Substitutions in a minibinder against the ferric uptake regulation protein

The target is the ferric uptake regulation protein from Neisseriales.

Target sequence: MQPCHHSSLDHELDAAAQWCLSRGEKLTDQRREVLALLLAASGSMKAYDLLAEIQKQKPTAAPPTVYRALDFLVSAGLAHKLDSTNSFVACRDFEHPHHGLMLICNRCHSVKELTDERIEARLLEDAAVHGFQVATQDIEVRGLCQRCSLAEHAEAA

Starting binder sequence: GPRVKEAMEAFAKLMSAKEMGPHEEEAARVARRLSPEERAELKVLFEAQFGLSFDDQLRMMGAA

Computed backbone of the complex, before any changes:
């Protein structure tokens, strides 16, 4: 389970640790371990998936350990909570305050985070025209990723 | 009340569970049935026992 880019993962975690320090916070070993699992995942993870992974090396790990780490990561902007799937994904652009724009595949559950100021600006502009005050929250869009869309074409052929 | 007692038992099972998934689903189910008054009572008990934000816990579980 050692991808050829494991040093890249360590660099991402070090950047997150420095970000936490700049905010007067600490990316403790437990918080770092949970963030590492989210960064390595191909999609989002539920709290119980994270606990199961941690228990492979720490068999006595308990649910509060995971919930405390997730609470910190979300509040620090290092992870997003995906309401539609009740799961979590690492934030790839944590140094900018933003609405996370998440494309979630209905078939494989992969998640792609988009950071597109034009989409956010247009949403806020159109909402204001209708007198709607947008709260700060992530935007989730459900659909099919390219891989799953191609798979559906192959099955129909 | 009896609903709050049931909910605290469900959260206690979740917080000590080896297999979280079924217990998370059950705690979310029980919490969603609570009145605002019952939820406020549970919040006090939960935060005292577990040292976690109850509102954040519910949000993380999809039970807010």
């Amino acid at each position: 389970m050692q991808p050829c880019h494991h040093s890249s993962l360590d660099h991402e975690l070090d950047a997150a640790a420095q970000w936490c320090l700049s905010r007067g916070e600490k990316l403790t070993d437990q918080r770092r371990e949970v963030l590492a699992l989210l960064l390595a995942a191909s999609g989002s993870m539920k709290a119980y998936d994270l606990l199961a992974e941690i228990q492979k090396q720490k068999p006595t790990a308990a649910p509060p350990t995971v919930y405390r780490a997730l609470d910190f990561l979300v509040s620090a902007g290092l992870a997003h909570k995906l309401d539609s799937t009740n799961s979590f994904v690492a934030c790839r652009d944590f140094e900018h305050p933003h609405h996370g724009l998440m494309l979630i595949c209905n078939r494989c559950h992969s998640v792609k985070e988009l950071t597109d100021e034009r989409i956010e600006a247009r949403l806020l502009e159109d909402a204001a025209v209708h007198g709607f005050q947008v709260a700060t929250q992530d935007i989730e869009v459900r659909g099919l990723c390219q891989r799953c869309s191609l798979a559906e074409h192959a099955e129909a052929a | 009340g009896p609903r709050v007692k049931e909910a605290m038992e469900a959260f206690a099972k979740l917080m000590s569970a080896k297999e979280m998934g079924p217990h998370e689903e059950e705690a979310a189910r029980v919490a969603r049935r609570l009145s605002p008054e019952e939820r406020a009572e549970l919040k006090v008990l939960f935060e005292a026992q577990f040292g976690l934000s109850f509102d954040d816990q519910l949000r993380m579980m999809g039970a807010a």

Every structure here is modeled, and every statement about binding is a prediction from those models rather than a measurement.

Trial 1 makes the binder substitution M60→F, which is predicted to be harmless but brings no gain. Methionine at this helix 4 position lies against target L70, D71 and F88, and phenylalanine covers the same residues, so the patch seems to accept either large hydrophobic side chain. Binder Q57 picks up a hydrogen bond to target Y67, but the starting design remains the running best.

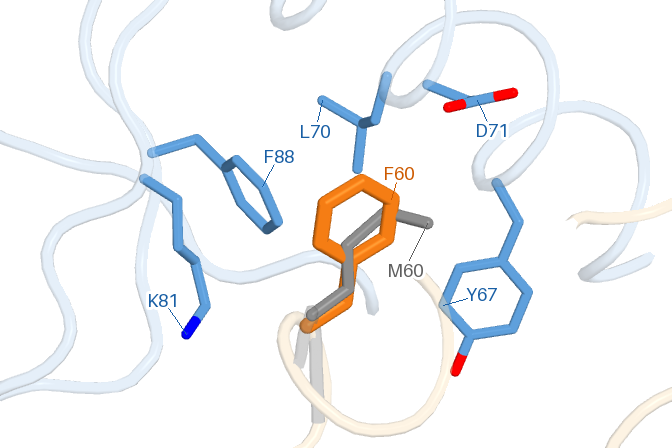
M60→F beside target Y67, L70, D71, K81 and F88, with the old side chain in gray, the new one in orange and target residues in blue. These views use one predicted model apiece and draw its polar contacts as dashes; the text follows the consensus of the predictions, so the two can differ.

Trial 2 tries F50→V + Q57→M, and predicted affinity decreases. Beforehand, binder F50 in helix 3 makes a backbone hydrogen bond with target R68, and binder Q57 in helix 4 rests on target Y67. The variant cannot be placed reliably on the target, and this trial alone cannot assign the loss to either substitution. Both are dropped.

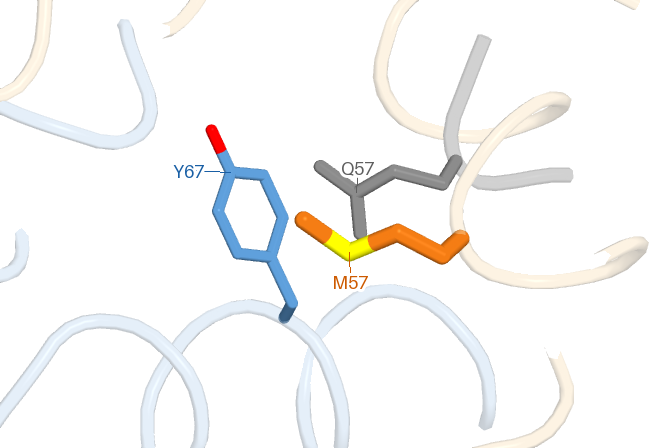
Q57→M next to target Y67.

In trial 3, G21→Q is predicted to be helpful. Glycine in binder helix 2 only grazes target Y48, whereas glutamine lies against the tyrosine and hydrogen-bonds to it. The gain probably comes from a side chain long enough to reach the ring, with an amide that can donate or accept a hydrogen bond. This variant becomes the running best.

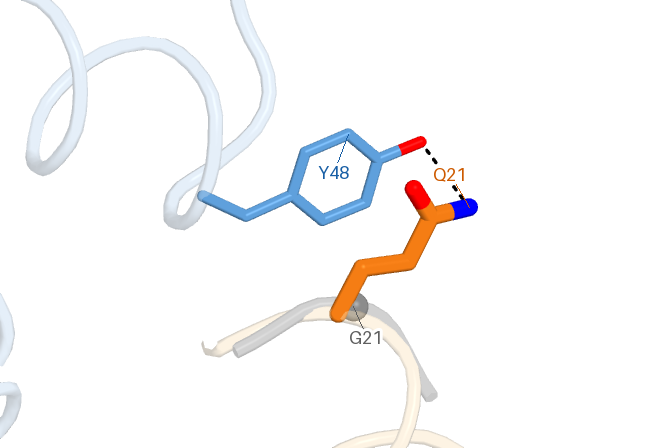
G21→Q next to target Y48.

Trial 4, E24→D, leaves predicted affinity about level. Glutamate in binder helix 2 hydrogen-bonds to target Y67, which the shorter aspartate hardly reaches. Binder Q21 also loses its hydrogen bond to target Y48, while binder M20 gains contact with target V66. Either those bonds are dispensable here or the new packing compensates. The running best keeps E24.

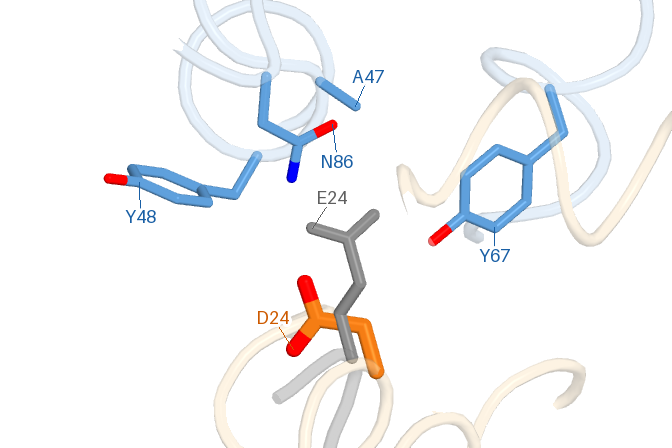
E24→D with target A47, Y48, Y67 and N86.

Trial 5 combines G51→D + M60→F, and the predicted effect is positive. Binder loop position 51 goes from having no lasting contact to brushing target R68. At binder position 60, the ring keeps target L70, D71 and F88 and trades Y67 for V74. Binder L52 gains contact with target Y67, while binder M61 and G62 lose their backbone hydrogen bonds to target N86.

An acid near an arginine could be favorable, as could a ring reaching further along a hydrophobic patch. However, M60→F was neutral in the starting design and G51→D has not been tried alone, so the credit belongs to the pair. Both join Q21 in the running best.

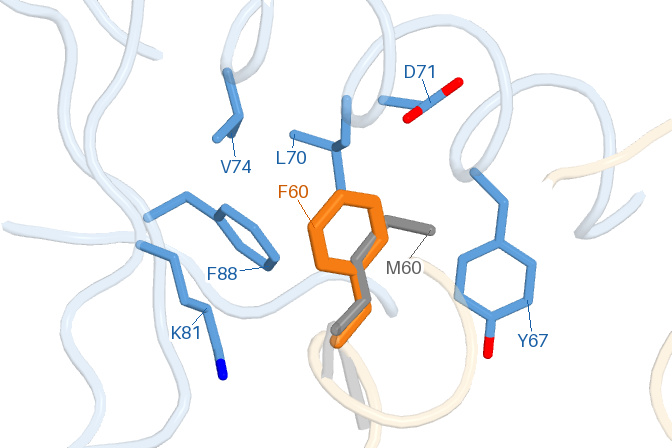
M60→F with target Y67, L70, D71, V74, K81 and F88.

With S53→R in trial 6, predicted affinity decreases sharply. The binder's loop serine makes glancing contact with target D71. Arginine might look like a partner for that acid, but it finds no stable contact, and the binder sits differently on the target. Its bulk may not fit the original arrangement, so S53 stays.

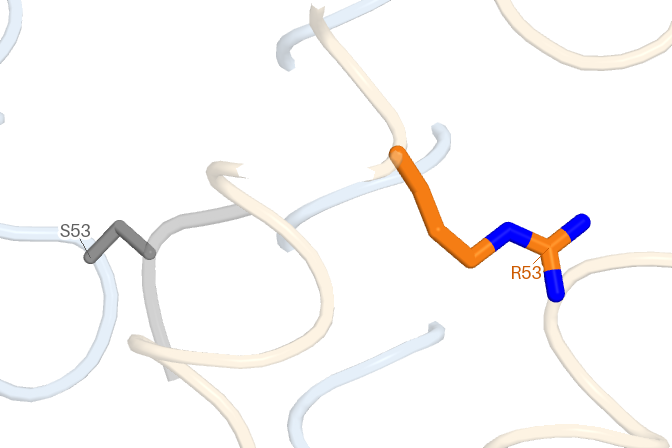
S53→R with the old binder laid onto the new pose and no target residue near enough to draw.

Trial 7 tests Q21→D, which is predicted to be very harmful. Aspartate still touches target Y48 but lacks glutamine's hydrogen bond to it, and binder D56 loses its packing against target D71. That hydrogen bond vanished at no evident cost in trial 4, so a likelier problem is placing a short, charged side chain against the aromatic ring. Q21 is retained.

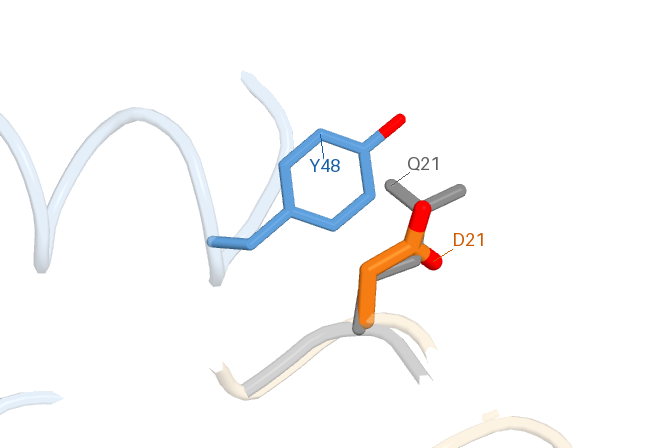
Q21→D next to target Y48.

Q57→L, in trial 8, has a strongly negative predicted effect. Leucine rests on target Y67, as glutamine does. Around it the hydrogen bonds shift: binder Q21 loses its bond to target Y48, the backbone bond to target R68 passes from binder F50 to D51, and binder G62 regains its backbone bond to target N86. Leucine's branched shape may nudge the interface, though these contacts do not clearly explain so large a loss. The substitution is dropped.

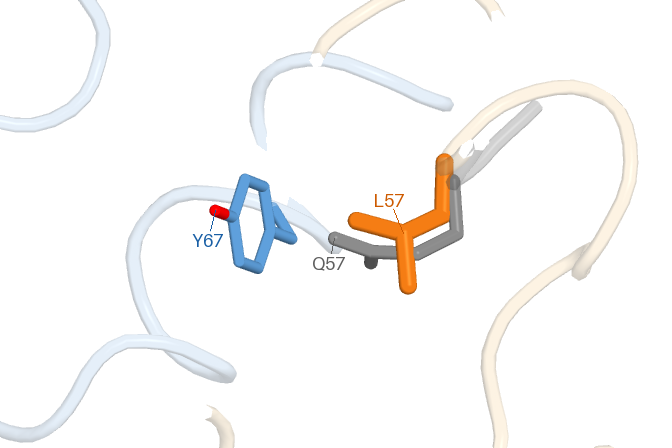
Q57→L next to target Y67.

Trial 9 makes M15→Q, and predicted affinity decreases steeply. Methionine in binder helix 1 sits against target P64 and Y67, while the glutamine variant has no dependable bound model. The side chains are similar in length, which suggests that the proline and tyrosine rings need a nonpolar partner here. M15 stays.

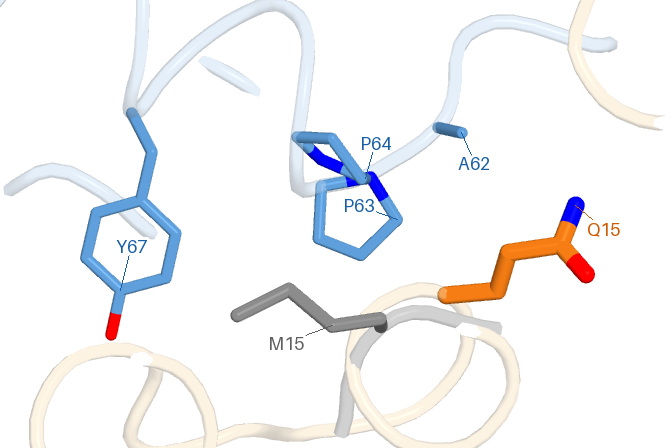
M15→Q with target A62, P63, P64 and Y67.

In trial 10, F60→S is predicted to be severely harmful. Phenylalanine spans target L70, D71, V74 and F88, and with serine the binder's placement becomes uncertain. Since both methionine and phenylalanine are tolerated, serine is probably too small and polar to cover this largely hydrophobic patch. The running best keeps F60.

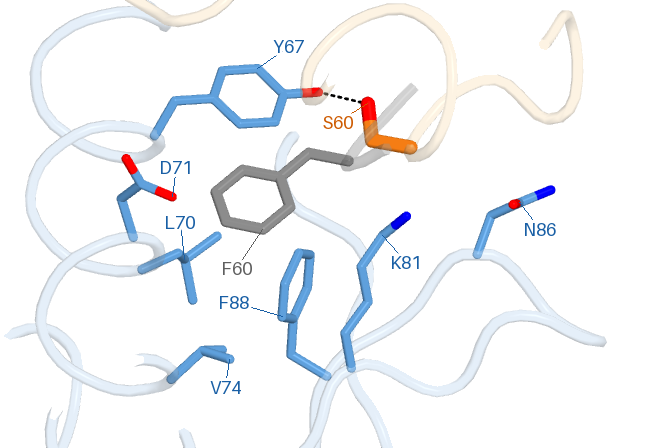
F60→S with target residues including L70, D71, V74 and F88.

Trial 11 introduces L42→A, and predicted affinity increases. Neither residue at this position in binder helix 3 keeps contact with the target, and the only contact gained is between binder F60 and target Y67. A smaller side chain might let the binder's helices settle differently, but the contacts do not establish a cause. A42 is carried forward with Q21, D51 and F60.

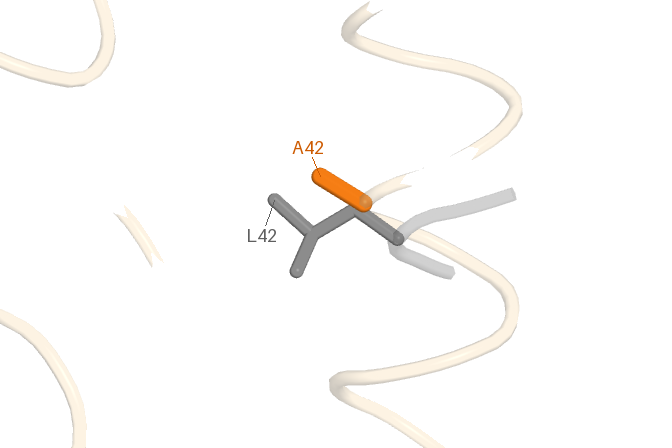
L42→A, with no target residue near enough to draw.

For E24→N in trial 12, the predicted effect is strongly negative. Glutamate hydrogen-bonds to target Y67, whereas the asparagine variant gives no trustworthy complex. Aspartate is nearly the same size as asparagine and was tolerated in an earlier running best without that bond, so losing the negative charge is the likelier explanation. E24 stays.

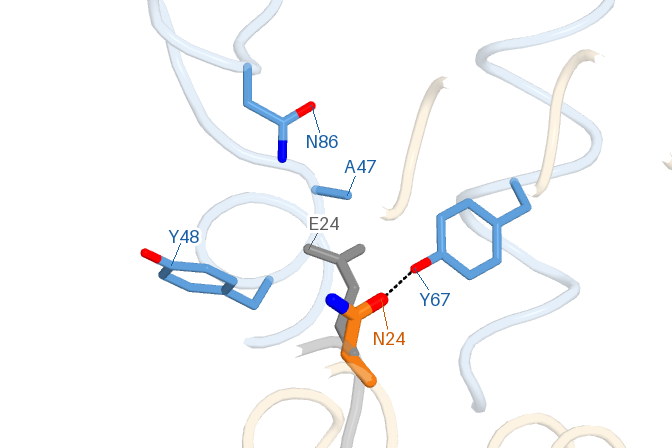
E24→N with target A47, Y48, Y67 and N86.

Trial 13 pairs L52→F + Q57→M and is predicted to be very harmful. In the running best, binder loop residue L52 nestles against target Y67 and R68, and binder Q57 meets the same tyrosine. No reliable arrangement emerges for the variant. Crowding around that tyrosine is plausible, but this trial does not separate the substitutions, and neither is kept.

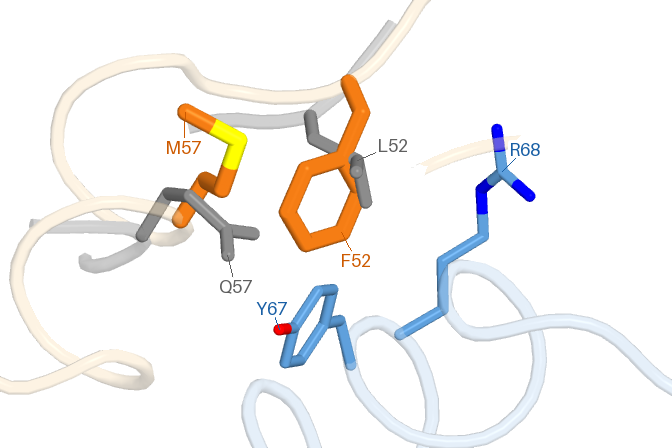
L52→F + Q57→M with target Y67 and R68.

Trial 14 makes Q21→G, and predicted affinity decreases. The hydrogen bond and packing against target Y48 shrink to a faint touch, and binder F60 loses contact with target Y67. This mirrors trial 3 and suggests that glutamine still contributes after the intervening substitutions, so it remains in the running best.

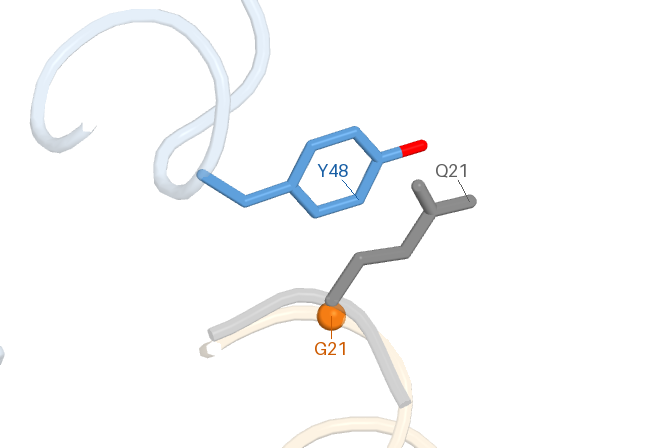
Q21→G next to target Y48.

E24→K, in trial 15, brings a large decrease in predicted affinity. A positive side chain replaces the acid that hydrogen-bonds to target Y67, and the binder can no longer be positioned with confidence. Together with the aspartate and asparagine results, this points to a preference for negative charge, although the contacts show no charged target partner to explain it. E24 is kept.

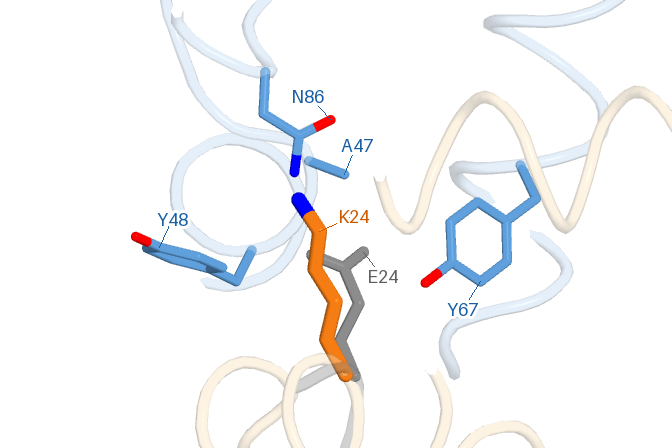
E24→K laid onto the earlier design's pose, with target A47, Y48, Y67 and N86.

Trial 16 tests Q57→M alone, and it is predicted to be harmless. Methionine lies on target Y67 as glutamine does, and with no gain the running best keeps Q57. Both side chains are flexible and unbranched at the gamma carbon, unlike leucine, so shape may matter more than polarity. The result implicates L52→F in trial 13, alone or in combination. It also casts suspicion on F50→V in trial 2, less firmly because the background differs.

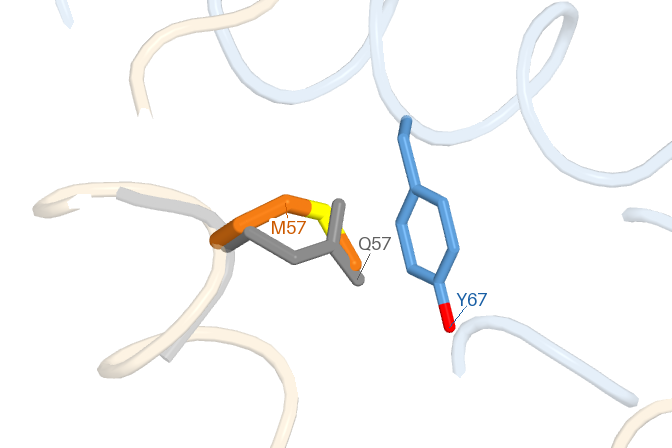
Q57→M next to target Y67.

In trial 17, M20→V has a strongly negative predicted effect. Methionine in binder helix 2 reaches target A47, Y48, L51, P63 and Y67, and valine gives up target A47 and Y67. Binder Q21 also loses its hydrogen bond to target Y48, and binder F60 its contact with target Y67. Valine seems too short to bridge this pocket, so M20 stays.

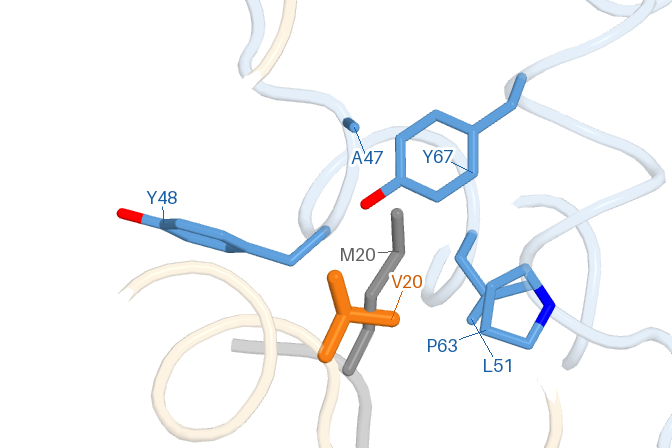
M20→V with target A47, Y48, L51, P63 and Y67.

Trial 18 combines F50→V + L52→E, and predicted affinity decreases greatly. Beforehand, binder F50 makes a backbone hydrogen bond with target R68, and binder L52 covers target Y67 and R68. The variant's model is too uncertain to read contacts from. Valine may disturb the local backbone, or glutamate may be a poor replacement for nonpolar packing, but the effects cannot be separated. Both are dropped.

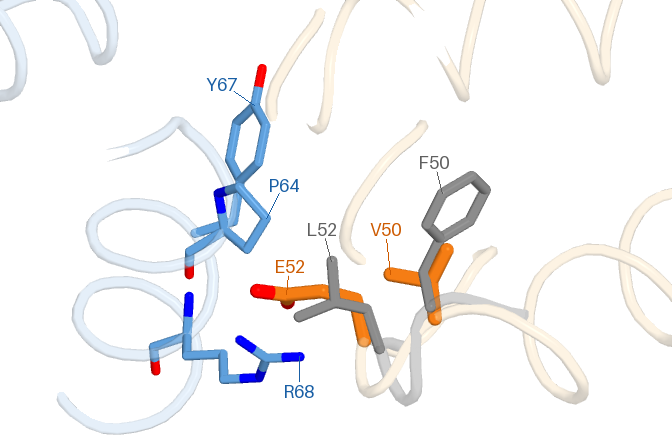
F50→V + L52→E laid onto the earlier design's pose, with target P64, Y67 and R68.

The overall best is the design from trial 11, carrying G21→Q + L42→A + G51→D + M60→F. Its predicted affinity is far above that of the starting design, and its interface is modeled with confidence.

Final binder sequence: GPRVKEAMEAFAKLMSAKEMQPHEEEAARVARRLSPEERAEAKVLFEAQFDLSFDDQLRFMGAA

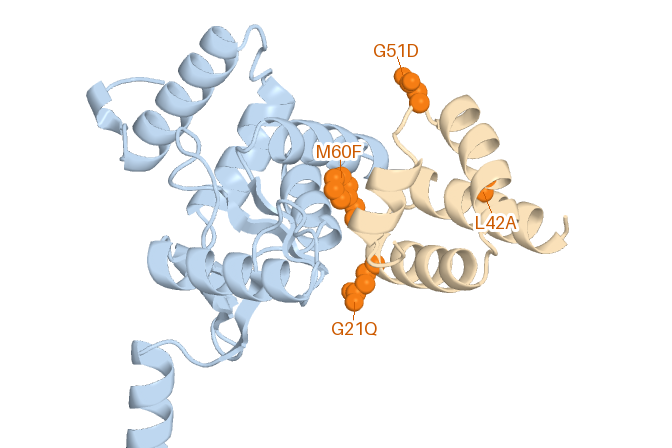
The final complex, with the target in pale blue, the binder in pale orange and side chains that differ from the start as orange spheres.

Against this target, the predictions favor mostly nonpolar packing around target Y67, supplied by binder L14, M15, M20, L52, Q57 and F60. On the binder, they favor methionine at 15 against target P64, a long methionine at 20 to bridge target Y48 and Y67, and a large hydrophobic residue at 60 over target L70 and F88. Binder position 57 accepts glutamine or methionine. Binder F50 and L52 look worth keeping, although they were only changed in double substitutions.

Among the binder's polar positions, the predictions favor glutamine at 21 against target Y48 and an acid at 24. In the final model, binder F50, R59 and G62 make backbone hydrogen bonds with target R68, K81 and N86 respectively, and binder R59 forms a salt bridge with target D83. Binder D51 is favored together with F60, and alanine is preferred to leucine at binder position 42, away from direct contact.

The binder changes to avoid, by these predictions, are shrinking 20 or 60, making 15 polar, putting aspartate or glycine at 21, removing or reversing the charge at 24, and placing arginine at 53 or leucine at 57.